# Reading a nanobody interface on a hydrogenase maturation protease

An arginine sits in a loop of this target, a hydrogenase maturation protease from an Acidobacteriota bacterium, offering a partner a positive charge, hydrogen-bond donors and a long stem to lie against. The starting binder, a 116-residue nanobody, was modelled against that loop and the surface around it.

Target sequence: MRTLVGAVGYRNLRDFSAAFSVLDRVAAELRPGTPASELYDKSDHRRIKTEDGEIVLEDVSYNPVAVVQWLQALPIEERFERVILISSLARGRTPGLVSEYRWDGDVPPDDEVQQAITEAVTGIIALENTIVIGGYFKALPAEVVIIEIEPLDHAFGPELSAPVSAAIAPLAERVRRLAALPAAIDDVVVARLPRRHAEKACTP

Starting nanobody: EVQLVESGGGLVQAGGSLRLSCAASGSISSFYQMGWYRQAPGKQRVVVASIIGLGITEYSNSVKGRFTISRDNAKNTVYLQMNSLKPEDTAVYYCWLSGFRSREYWGQGTQVTVSS

Predicted structure:
């Protein structure tokens, strides 16, 4: 099984960078002794062989359209069977809380897709836009897992807050299992994607 | 591969201004986050300013109100306008860009020296 583990975040905005810390931890646990800086500079360090396939670790924070174009351009043998996307998203939950779900694959109406594309080309990075655009263009596999970390603090600076920092190690273990074990998806709750671009005329 | 070349450093008196430039060999519109770091003698390299997306800017407390980060995608260039310079701003300044697929790029650095 070929799995993409994609981090979505903003560097130097504290808890908004948490997904990168998860990727670094996963890489260190799968490739002990390899510095995190080398994992991002060399493609071989980002591709981790497993008994049942391969795990690819990527920063996919860039323009959602460019991410989708990359996925579409992959040769058939390099296409992913599972995509795990990790981001820090403020939804009013307890800081450090980790939420996971499998996307139900329901792509919103065309006008909301157009708004997602419009927002993406303005440079705004939103995980929902990548999924919506990727689903619309059929660039995503059936198995898309979304993992959200509730932030406490996103001030300027490199350090994670205490509750988010504490969540990294258990989340890295969960991500490793989801990425390596085909059956691990079976206990992930299916849910629809929050509709970022829902019709605004319906909310006075 | 992207290469970054900083320029605009030099010696300036306290209260003066400098404008640092960072020319990139590729299109900087492909990078979602850009920044400037500095390293004073004997200290760790620290982030000074960052620009995210269309122009969300962040500054360290020590430079807020005095420094302005900007970018010009047509010239593949990121700028740091440094006003009201203090001797504490003396450092090597490094340009940094973060892009798609876990790519980070660093310049070679440019020396800024602020005399009292």
């Amino acid at each position: 099984m070929r799995t993409l583990v994609g981090a979505v975040g903003y560097r130097n905005l504290r808890d908004f960078s948490a997904a990168f810390s998860v990727l670094d931890r996963v890489a260190a646990e799968l490739r002990p002794g390899t510095p995190a800086s080398e994992l991002y500079d060399k493609s071989d360090h980002r591709r981790i062989k497993t008994e049942d396939g391969e795990i690819v670790l990527e920063d996919v924070s860039y323009n959602p359209v460019a991410v989708v174009q990359w996925l579409q351009a992959l040769p058939i043998e390099e296409r992913f069977e599972r995509v795990i996307l990790i981001s820090s998203l403020a939804r009013g939950r307890t800081p450090g809380l980790v939420s996971e779900y499998r996307w139900d694959g329901d792509v919103p109406p065309d006008d909301e897709v157009q708004q997602a594309i419009t927002e993406a080309v303005t440079g705004i990075i939103a995980l929902e836009n990548t999924i919506v655009i990727g689903g619309y263009f059929k660039a995503l596999p059936a198995e898309v897992v979304i993992i959200e970390i509730e932030p406490l603090d996103h001030a300027f600076g490199p350090e994670l807050s205490a509750p988010v920092s504490a969540a990294i190690a258990p989340l890295a273990e969960r991500v490793r299992r989801l990425a390596a074990l085909p059956a691990a998806i079976d206990d992930v709750v299916v849910a629809r994607l929050p509709r970022r671009h829902a019709e605004k005329a319906c909310t006075p | 591969e992207v290469q970054l070349v900083e320029s605009g450093g030099g010696l300036v008196q306290a209260g003066g201004s400098l404008r640092l430039s960072c020319a990139a060999s590729g299109s900087i519109s492909s990078f979602y986050q850009m920044g400037w770091y500095r390293q004073a003698p004997g200290k760790q390299r620290v982030v000074v300013a960052s620009i995210i997306g269309l122009g969300i800017t962040e500054y360290s407390n020590s430079v807020k109100g005095r420094f302005t980060i900007s970018r010009d995608n047509a010239k593949n260039t990121v700028y740091l306008q440094m006003n009201s310079l203090k001797p504490e701003d003396t450092a090597v300044y490094y340009c940094w860009l973060s892009g798609f697929r876990s790519r980070e790029y660093w310049g070679q650095g440019t020396q800024v020296t602020v005399s009292s």

Every structure and binding outcome here is a prediction from a computed interface, and none was measured. Residues are numbered sequentially along each chain, without an antibody numbering scheme.

The arginine is the target's R11, initially met by the binder's Q33, W96, S98 and E104. All mutations were in the binder, and each mutant was built on and compared with the incumbent, the best design up to that point.

## 1. G53S, L54I and I56R

In CDR2, G53 only grazed the target's G123, L54 rested on its T122, and I56 had no lasting contact. The predicted consequence of these mutations was greatly strengthened binding, and the mutant became the incumbent.

S53 packed against the target's Y62 and G123 and hydrogen-bonded to the G123 backbone. I54 lay on the target's G123 and I124, R56 reached its terminal P204, and the binder's Y32 picked up target I125. A small hydroxyl beside a branched hydrophobe plausibly suited this loop's mix of exposed backbone and nonpolar side chains, although no single mutation could be credited.

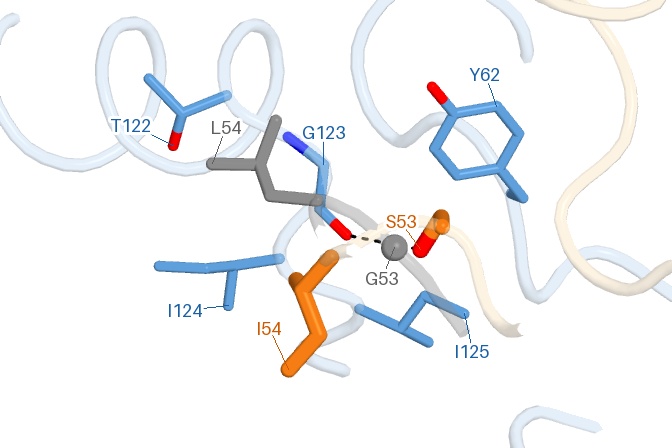
G53S and L54I beside the target's Y62 and T122 to I125, with old side chains gray, new ones orange and target residues blue. Only one of the repeated predictions is pictured each time, with dashes for its possible hydrogen bonds; the discussion ignores those that don't recur across predictions.

## 2. R56S and E58G

The binder's R56 touched target P204, while its E58, also in CDR2, lay against target L13 and F156. Modelled binding with R56S and E58G worsened sharply, and the incumbent stayed.

The mutant could not be placed reliably, so there were no new contacts to read. Glycine may have left a nonpolar patch uncovered and made the backbone more flexible, but losing the arginine could also have mattered.

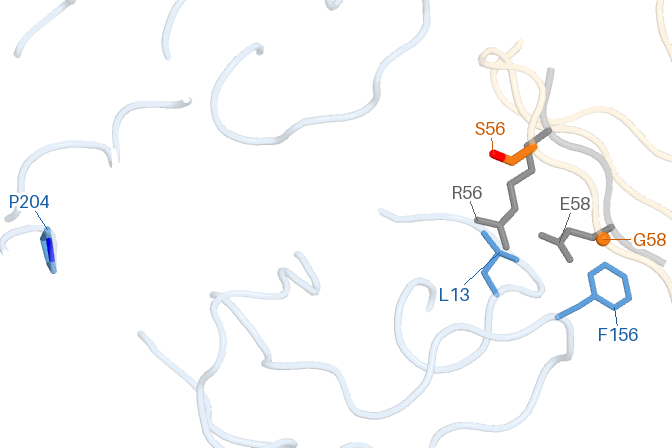
R56S and E58G with the target's L13, F156 and P204.

## 3. E58F

The binder's E58 held a charged side chain against the target's hydrophobic L13 and F156. With E58F, predicted affinity improved, and this mutant took over as incumbent.

F58 packed on the same residues, so the gain probably came from better-matched chemistry. A flat, nonpolar ring can cover leucine and phenylalanine without the cost of drawing a carboxylate away from water.

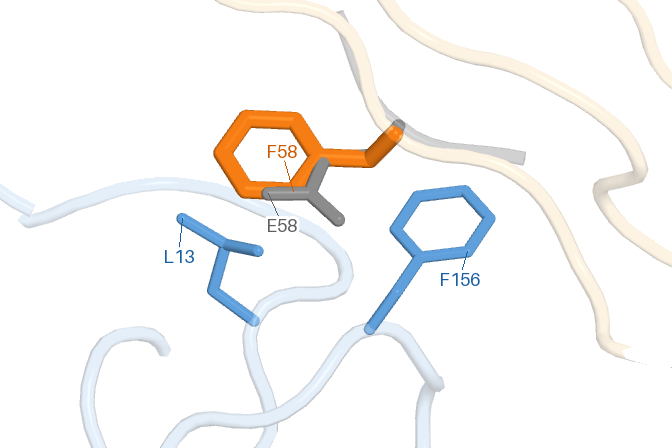
E58F against the target's L13 and F156.

## 4. Q33E and S50T

Q33 in CDR1 lay along the target's R11 and hydrogen-bonded to its backbone, while S50 in CDR2 touched target F156. Provided both mutations were present, the binder's hold was predicted to tighten, and both were carried forward.

E33 packed on the target's Y10 and R11, hydrogen-bonding to the backbone of R11 and N12 and to the N12 side chain. T50 touched target N12 as well as F156. A carboxylate accepts hydrogen bonds through both oxygens, which likely suited this donor-rich loop, and threonine's methyl may have filled a small gap. Their contributions were not separated.

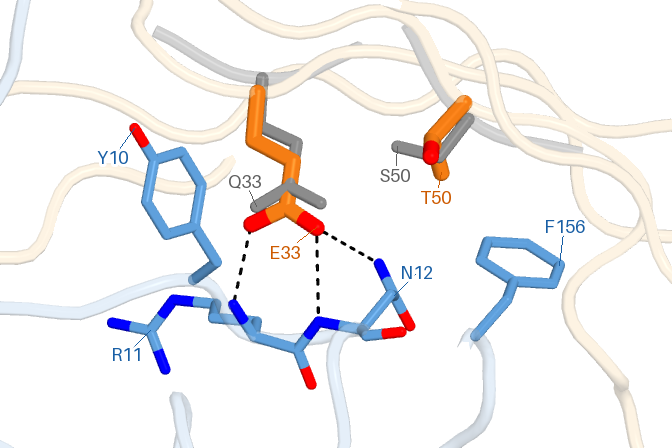
Q33E and S50T with the target's Y10, R11, N12 and F156.

## 5. S29W and F58L

S29 in CDR1 made a backbone hydrogen bond with target Y62, and F58 covered target L13 and F156. When it came to S29W with F58L, computed binding got much worse, and neither was kept.

W29 hardly reached Y62, and the hydrogen bond was gone. L58 retained the ring's partners, but the binder's Y32 lost target Y10 and D59. Either the bulky tryptophan or the reshaped contact at 58 may have unseated CDR1.

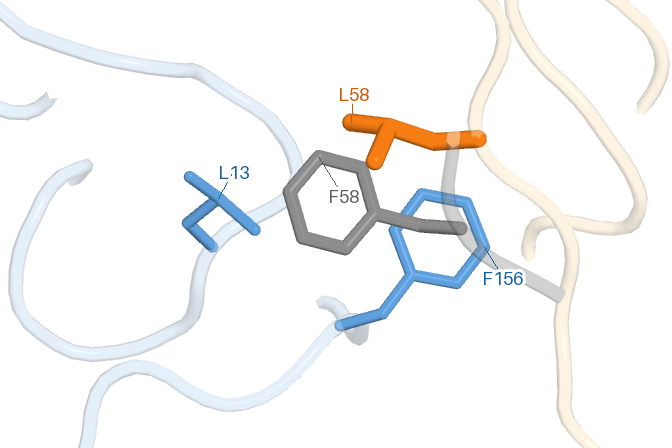
F58L beside the target's L13 and F156.

## 6. F58I

Here only F58, the ring on the target's L13 and F156, was changed. F58I was expected to weaken binding greatly, leaving the incumbent in place.

I58 still touched both residues, but CDR1 rearranged: the binder's S29 lost its bond to target Y62, S30 and F31 packed there instead, and Y32 lost target D59. Hydrophobicity alone was evidently insufficient. Isoleucine branches close to the backbone and may have shifted how the whole binder sat.

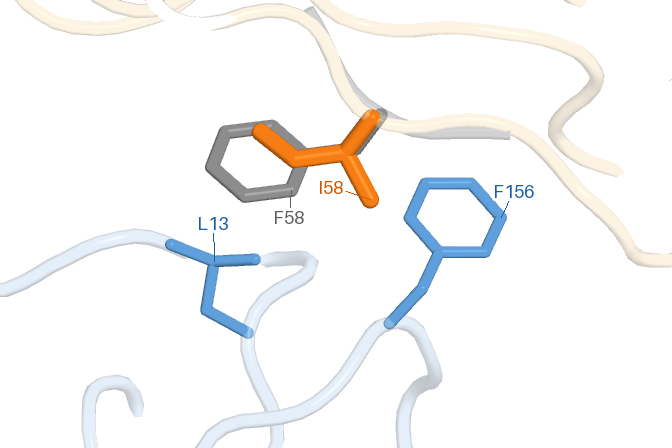
F58I with the target's L13 and F156.

## 7. R101K

R101 in CDR3 packed on the target's E58 and W70, formed a salt bridge with that glutamate, and paired backbone to backbone with target D59. The modelled consequence of R101K was essentially preserved binding, so the incumbent remained.

K101 kept the packing and backbone pairing and added a backbone hydrogen bond with target R46. The salt bridge disappeared, as did the contact between binder F100 and target A66. The bridge thus seemed dispensable, or the new bond compensated for it.

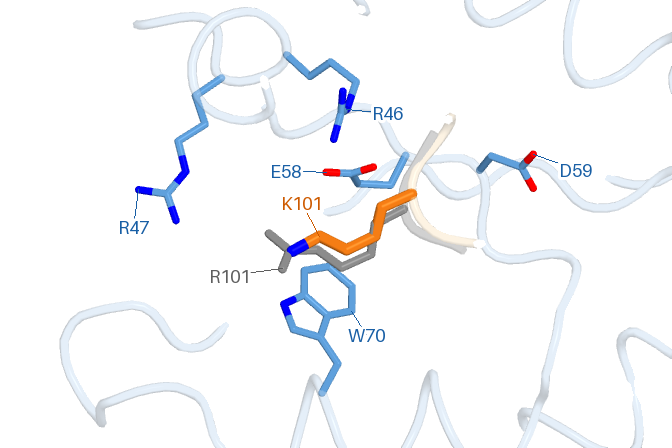
R101K among the target's R46, R47, E58, D59 and W70.

## 8. F58Y, G99S and F100Y

F58 lay on target L13 and F156. In CDR3, G99 skimmed target D59, and F100 nestled among target Y62, A66, V67 and W70. Predicted binding with this trio worsened considerably, and it was set aside.

Y58 and S99 kept much the same contacts, but Y100 retained only Y62. The binder's R101 also lost target W70, and its S29 and S53 lost Y62. A hydroxyl may have been unwelcome in the largely nonpolar pocket, though the other mutations could share responsibility.

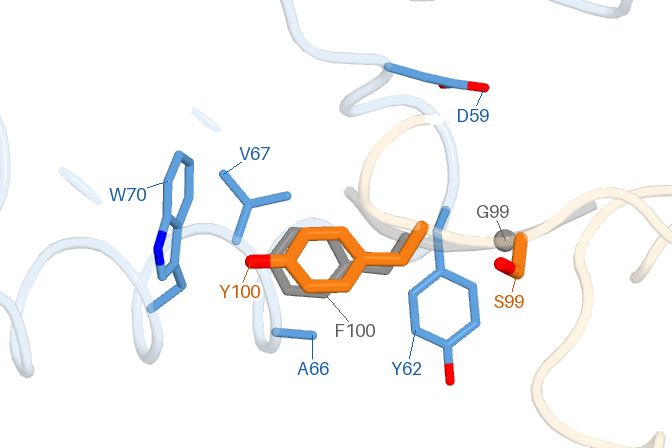
G99S and F100Y near the target's D59, Y62, A66, V67 and W70.

## 9. I52Y

I52 in CDR2 rested on the target's Y10. With I52Y, computed affinity fell steeply, and isoleucine was retained.

Y52 reached further, touching target L13 and P204 as well as Y10. However, the binder's S53 no longer packed on target G123, nor its Y32 on D59, and its R101 came near the like charge of target R46. The larger ring probably gained its contacts by pushing other residues out of position.

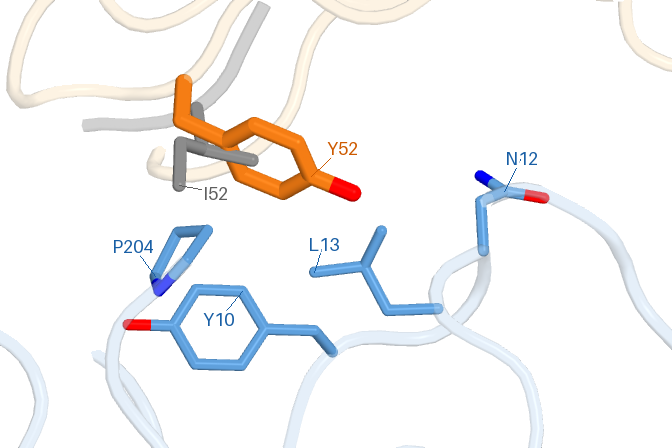
I52Y with the target's Y10, N12, L13 and P204.

## 10. S29R, S53R and I54D

S29 bonded to target Y62, S53 fitted against Y62 and G123, and I54 covered G123 and I124. With these three charges introduced, the binder's hold was predicted to loosen greatly, and the incumbent stood.

R29 found no stable partner. R53 touched target N63 and G123 without serine's hydrogen bond, and D54 merely brushed G123. Contacts made by the binder's E33, F100 and R101 also thinned. Charged groups seemed poorly matched to this uncharged surface, though none was tested alone.

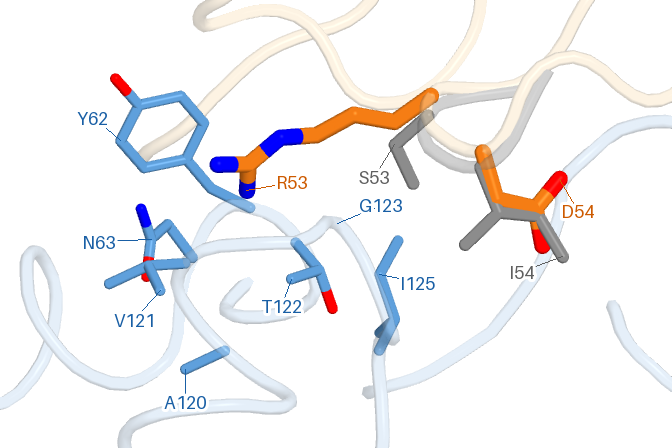
S53R and I54D near the target's Y62, N63, T122, G123 and I125.

## 11. Y32K

Y32 in CDR1 packed on the target's Y10, D59, S61, Y62 and I125 and hydrogen-bonded to R11 and D59. As for Y32K, modelled binding stayed about where it was, and tyrosine was kept.

K32 formed a salt bridge with target D59, hydrogen-bonded to S61 and the G9 backbone, and still packed on S61, Y62 and I125. These gains were perhaps offset by the nearby positive charge of target R11 and a lost hydrogen bond between binder E33 and target N12.

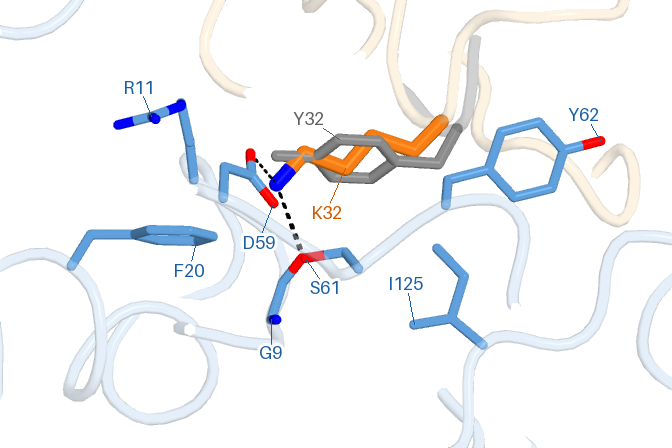
Y32K among the target's G9, R11, D59, S61, Y62 and I125.

## 12. T50I, Y59F and G99L

T50 sat against target N12 and F156, while the binder's Y59 and G99 had only glancing contact with target F156 and D59, respectively. Together the mutations were expected to weaken binding severely, and none went forward.

Each new residue kept its predecessor's contacts, but the binder's V47 lost target N12 and its S102 lost Y40. Added bulk at 50 or 99 may have been responsible, but the contacts did little to explain so large a drop.

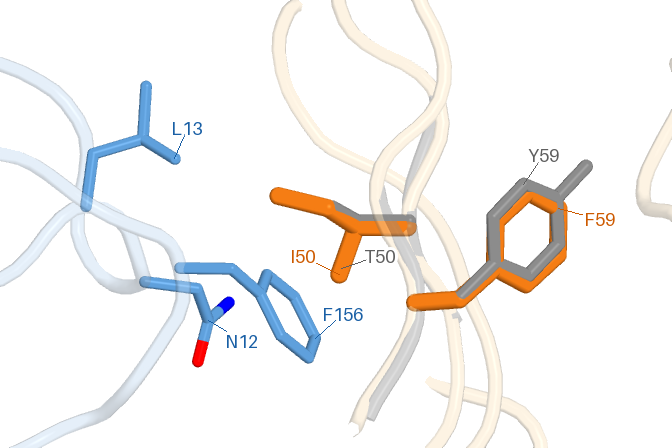
T50I and Y59F beside the target's N12, L13 and F156.

## 13. Y32I and F58M

Y32 combined broad packing with hydrogen bonds to target R11 and D59, and F58 covered target L13 and F156. The predicted consequence of this pair was much weaker binding, so the incumbent was unchanged.

I32 packed on target Y10, Y62 and I125 but made no hydrogen bonds, while M58 kept the ring's partners. Since lysine had been tolerated at 32, the missing polar tip was a plausible cause, as was exchanging a rigid ring for flexible methionine.

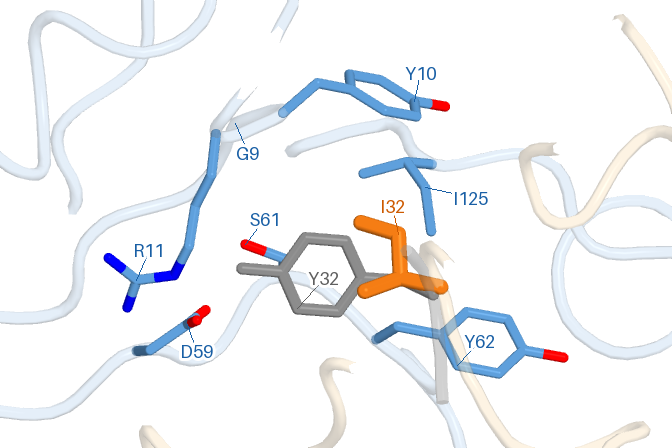
Y32I with the target's Y10, R11, D59, S61, Y62 and I125.

## 14. E33Q and F58G

E33 hydrogen-bonded to the target's R11 and N12, and F58 lay on its L13 and F156. Computed binding with E33Q and F58G worsened, and both were dropped.

Q33 held only R11, G58 scarcely met F156, and the binder's Y32 lost target Y10 and its hydrogen bond to D59. The decline was milder than for F58I alone, hinting that an ill-fitting side chain at 58 could cost more than an absent one.

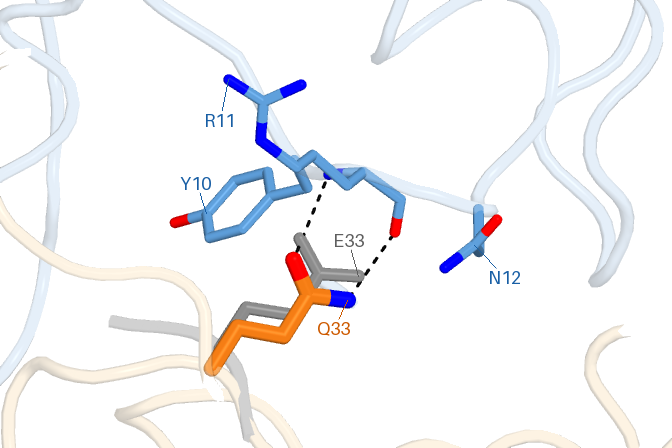
E33Q against the target's Y10, R11 and N12.

## 15. Y59N, F100S and R101K

The binder's Y59 grazed target F156, F100 filled the pocket of target Y62, A66, V67 and W70, and R101 engaged target E58, D59 and W70. Predicted affinity declined with these mutations, and the incumbent remained.

N59 stayed peripheral, S100 only brushed Y62, and K101 moved to target D44 and H45, abandoning the backbone pairing. Because R101K alone had been neutral, losing the F100 ring was the likeliest cause, perhaps by freeing CDR3 to drift.

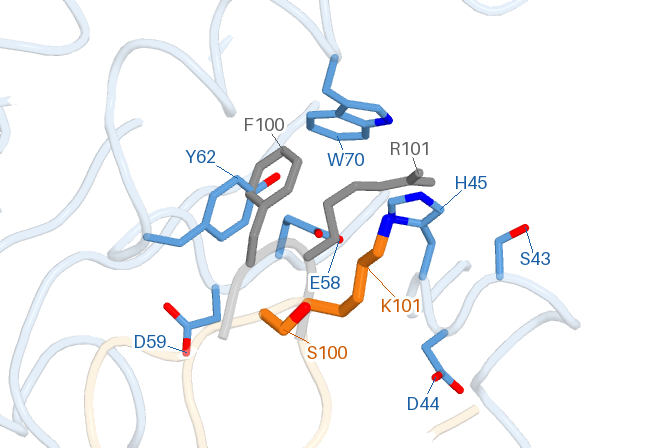
F100S and R101K near the target's D44, H45, E58, D59, Y62 and W70.

## 16. T50L and F58W

T50 and F58 both leaned on the target's F156, with target N12 beside the former and L13 beside the latter. With T50L and F58W present, the hold was predicted to loosen drastically, and the mutant was discarded.

No dependable binding arrangement emerged. Enlarging both residues around one target ring may have overcrowded it, but there were no contacts to support that inference.

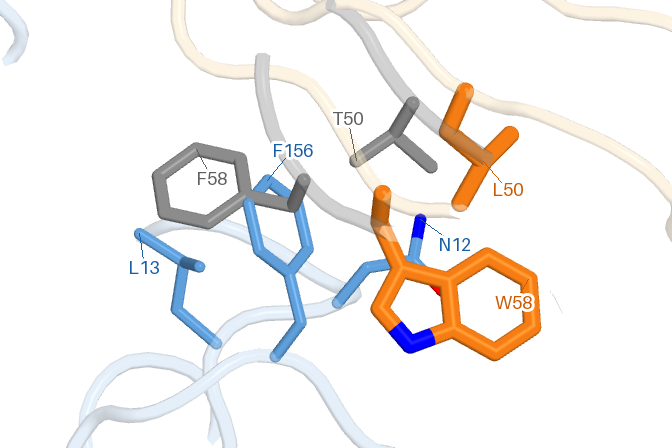
T50L and F58W with the target's N12, L13 and F156.

## What this target wants

The best design was mutant 4, carrying Q33E, S50T, G53S, L54I, I56R and E58F. It had a confidently modelled interface and was predicted to bind far better than the start.

Final nanobody: EVQLVESGGGLVQAGGSLRLSCAASGSISSFYEMGWYRQAPGKQRVVVATIISIGRTFYSNSVKGRFTISRDNAKNTVYLQMNSLKPEDTAVYYCWLSGFRSREYWGQGTQVTVSS

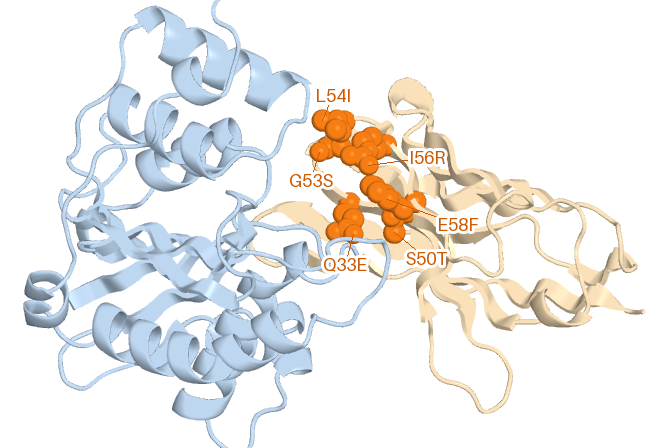
The final complex, with the target pale blue, the binder pale orange and side chains that differ from the start as orange spheres.

The predictions favored phenylalanine at binder position 58, over the target's L13 and F156, and at 100, in the pocket of target Y62, A66, V67 and W70. Around the target's Y10 to N12, they favored glutamate at 33, threonine at 50 and a compact isoleucine at 52. The binder's Y37, V47, W96 and S98 also met this loop but were never varied. Serine at 53 and isoleucine at 54, introduced along with R56, suited the target's G123 loop.

Positions 32 and 101 were more forgiving, each accepting lysine. The models suggested that 32 needs a long side chain with a polar tip, and that 101 should preserve its backbone pairing with target D59.

The predictions argued directly against isoleucine at 58 and tyrosine at 52. With less certainty, because these came in combinations, they disfavored other replacements of either phenylalanine, extra bulk at 29, 50 or 99, and charges at 53 and 54.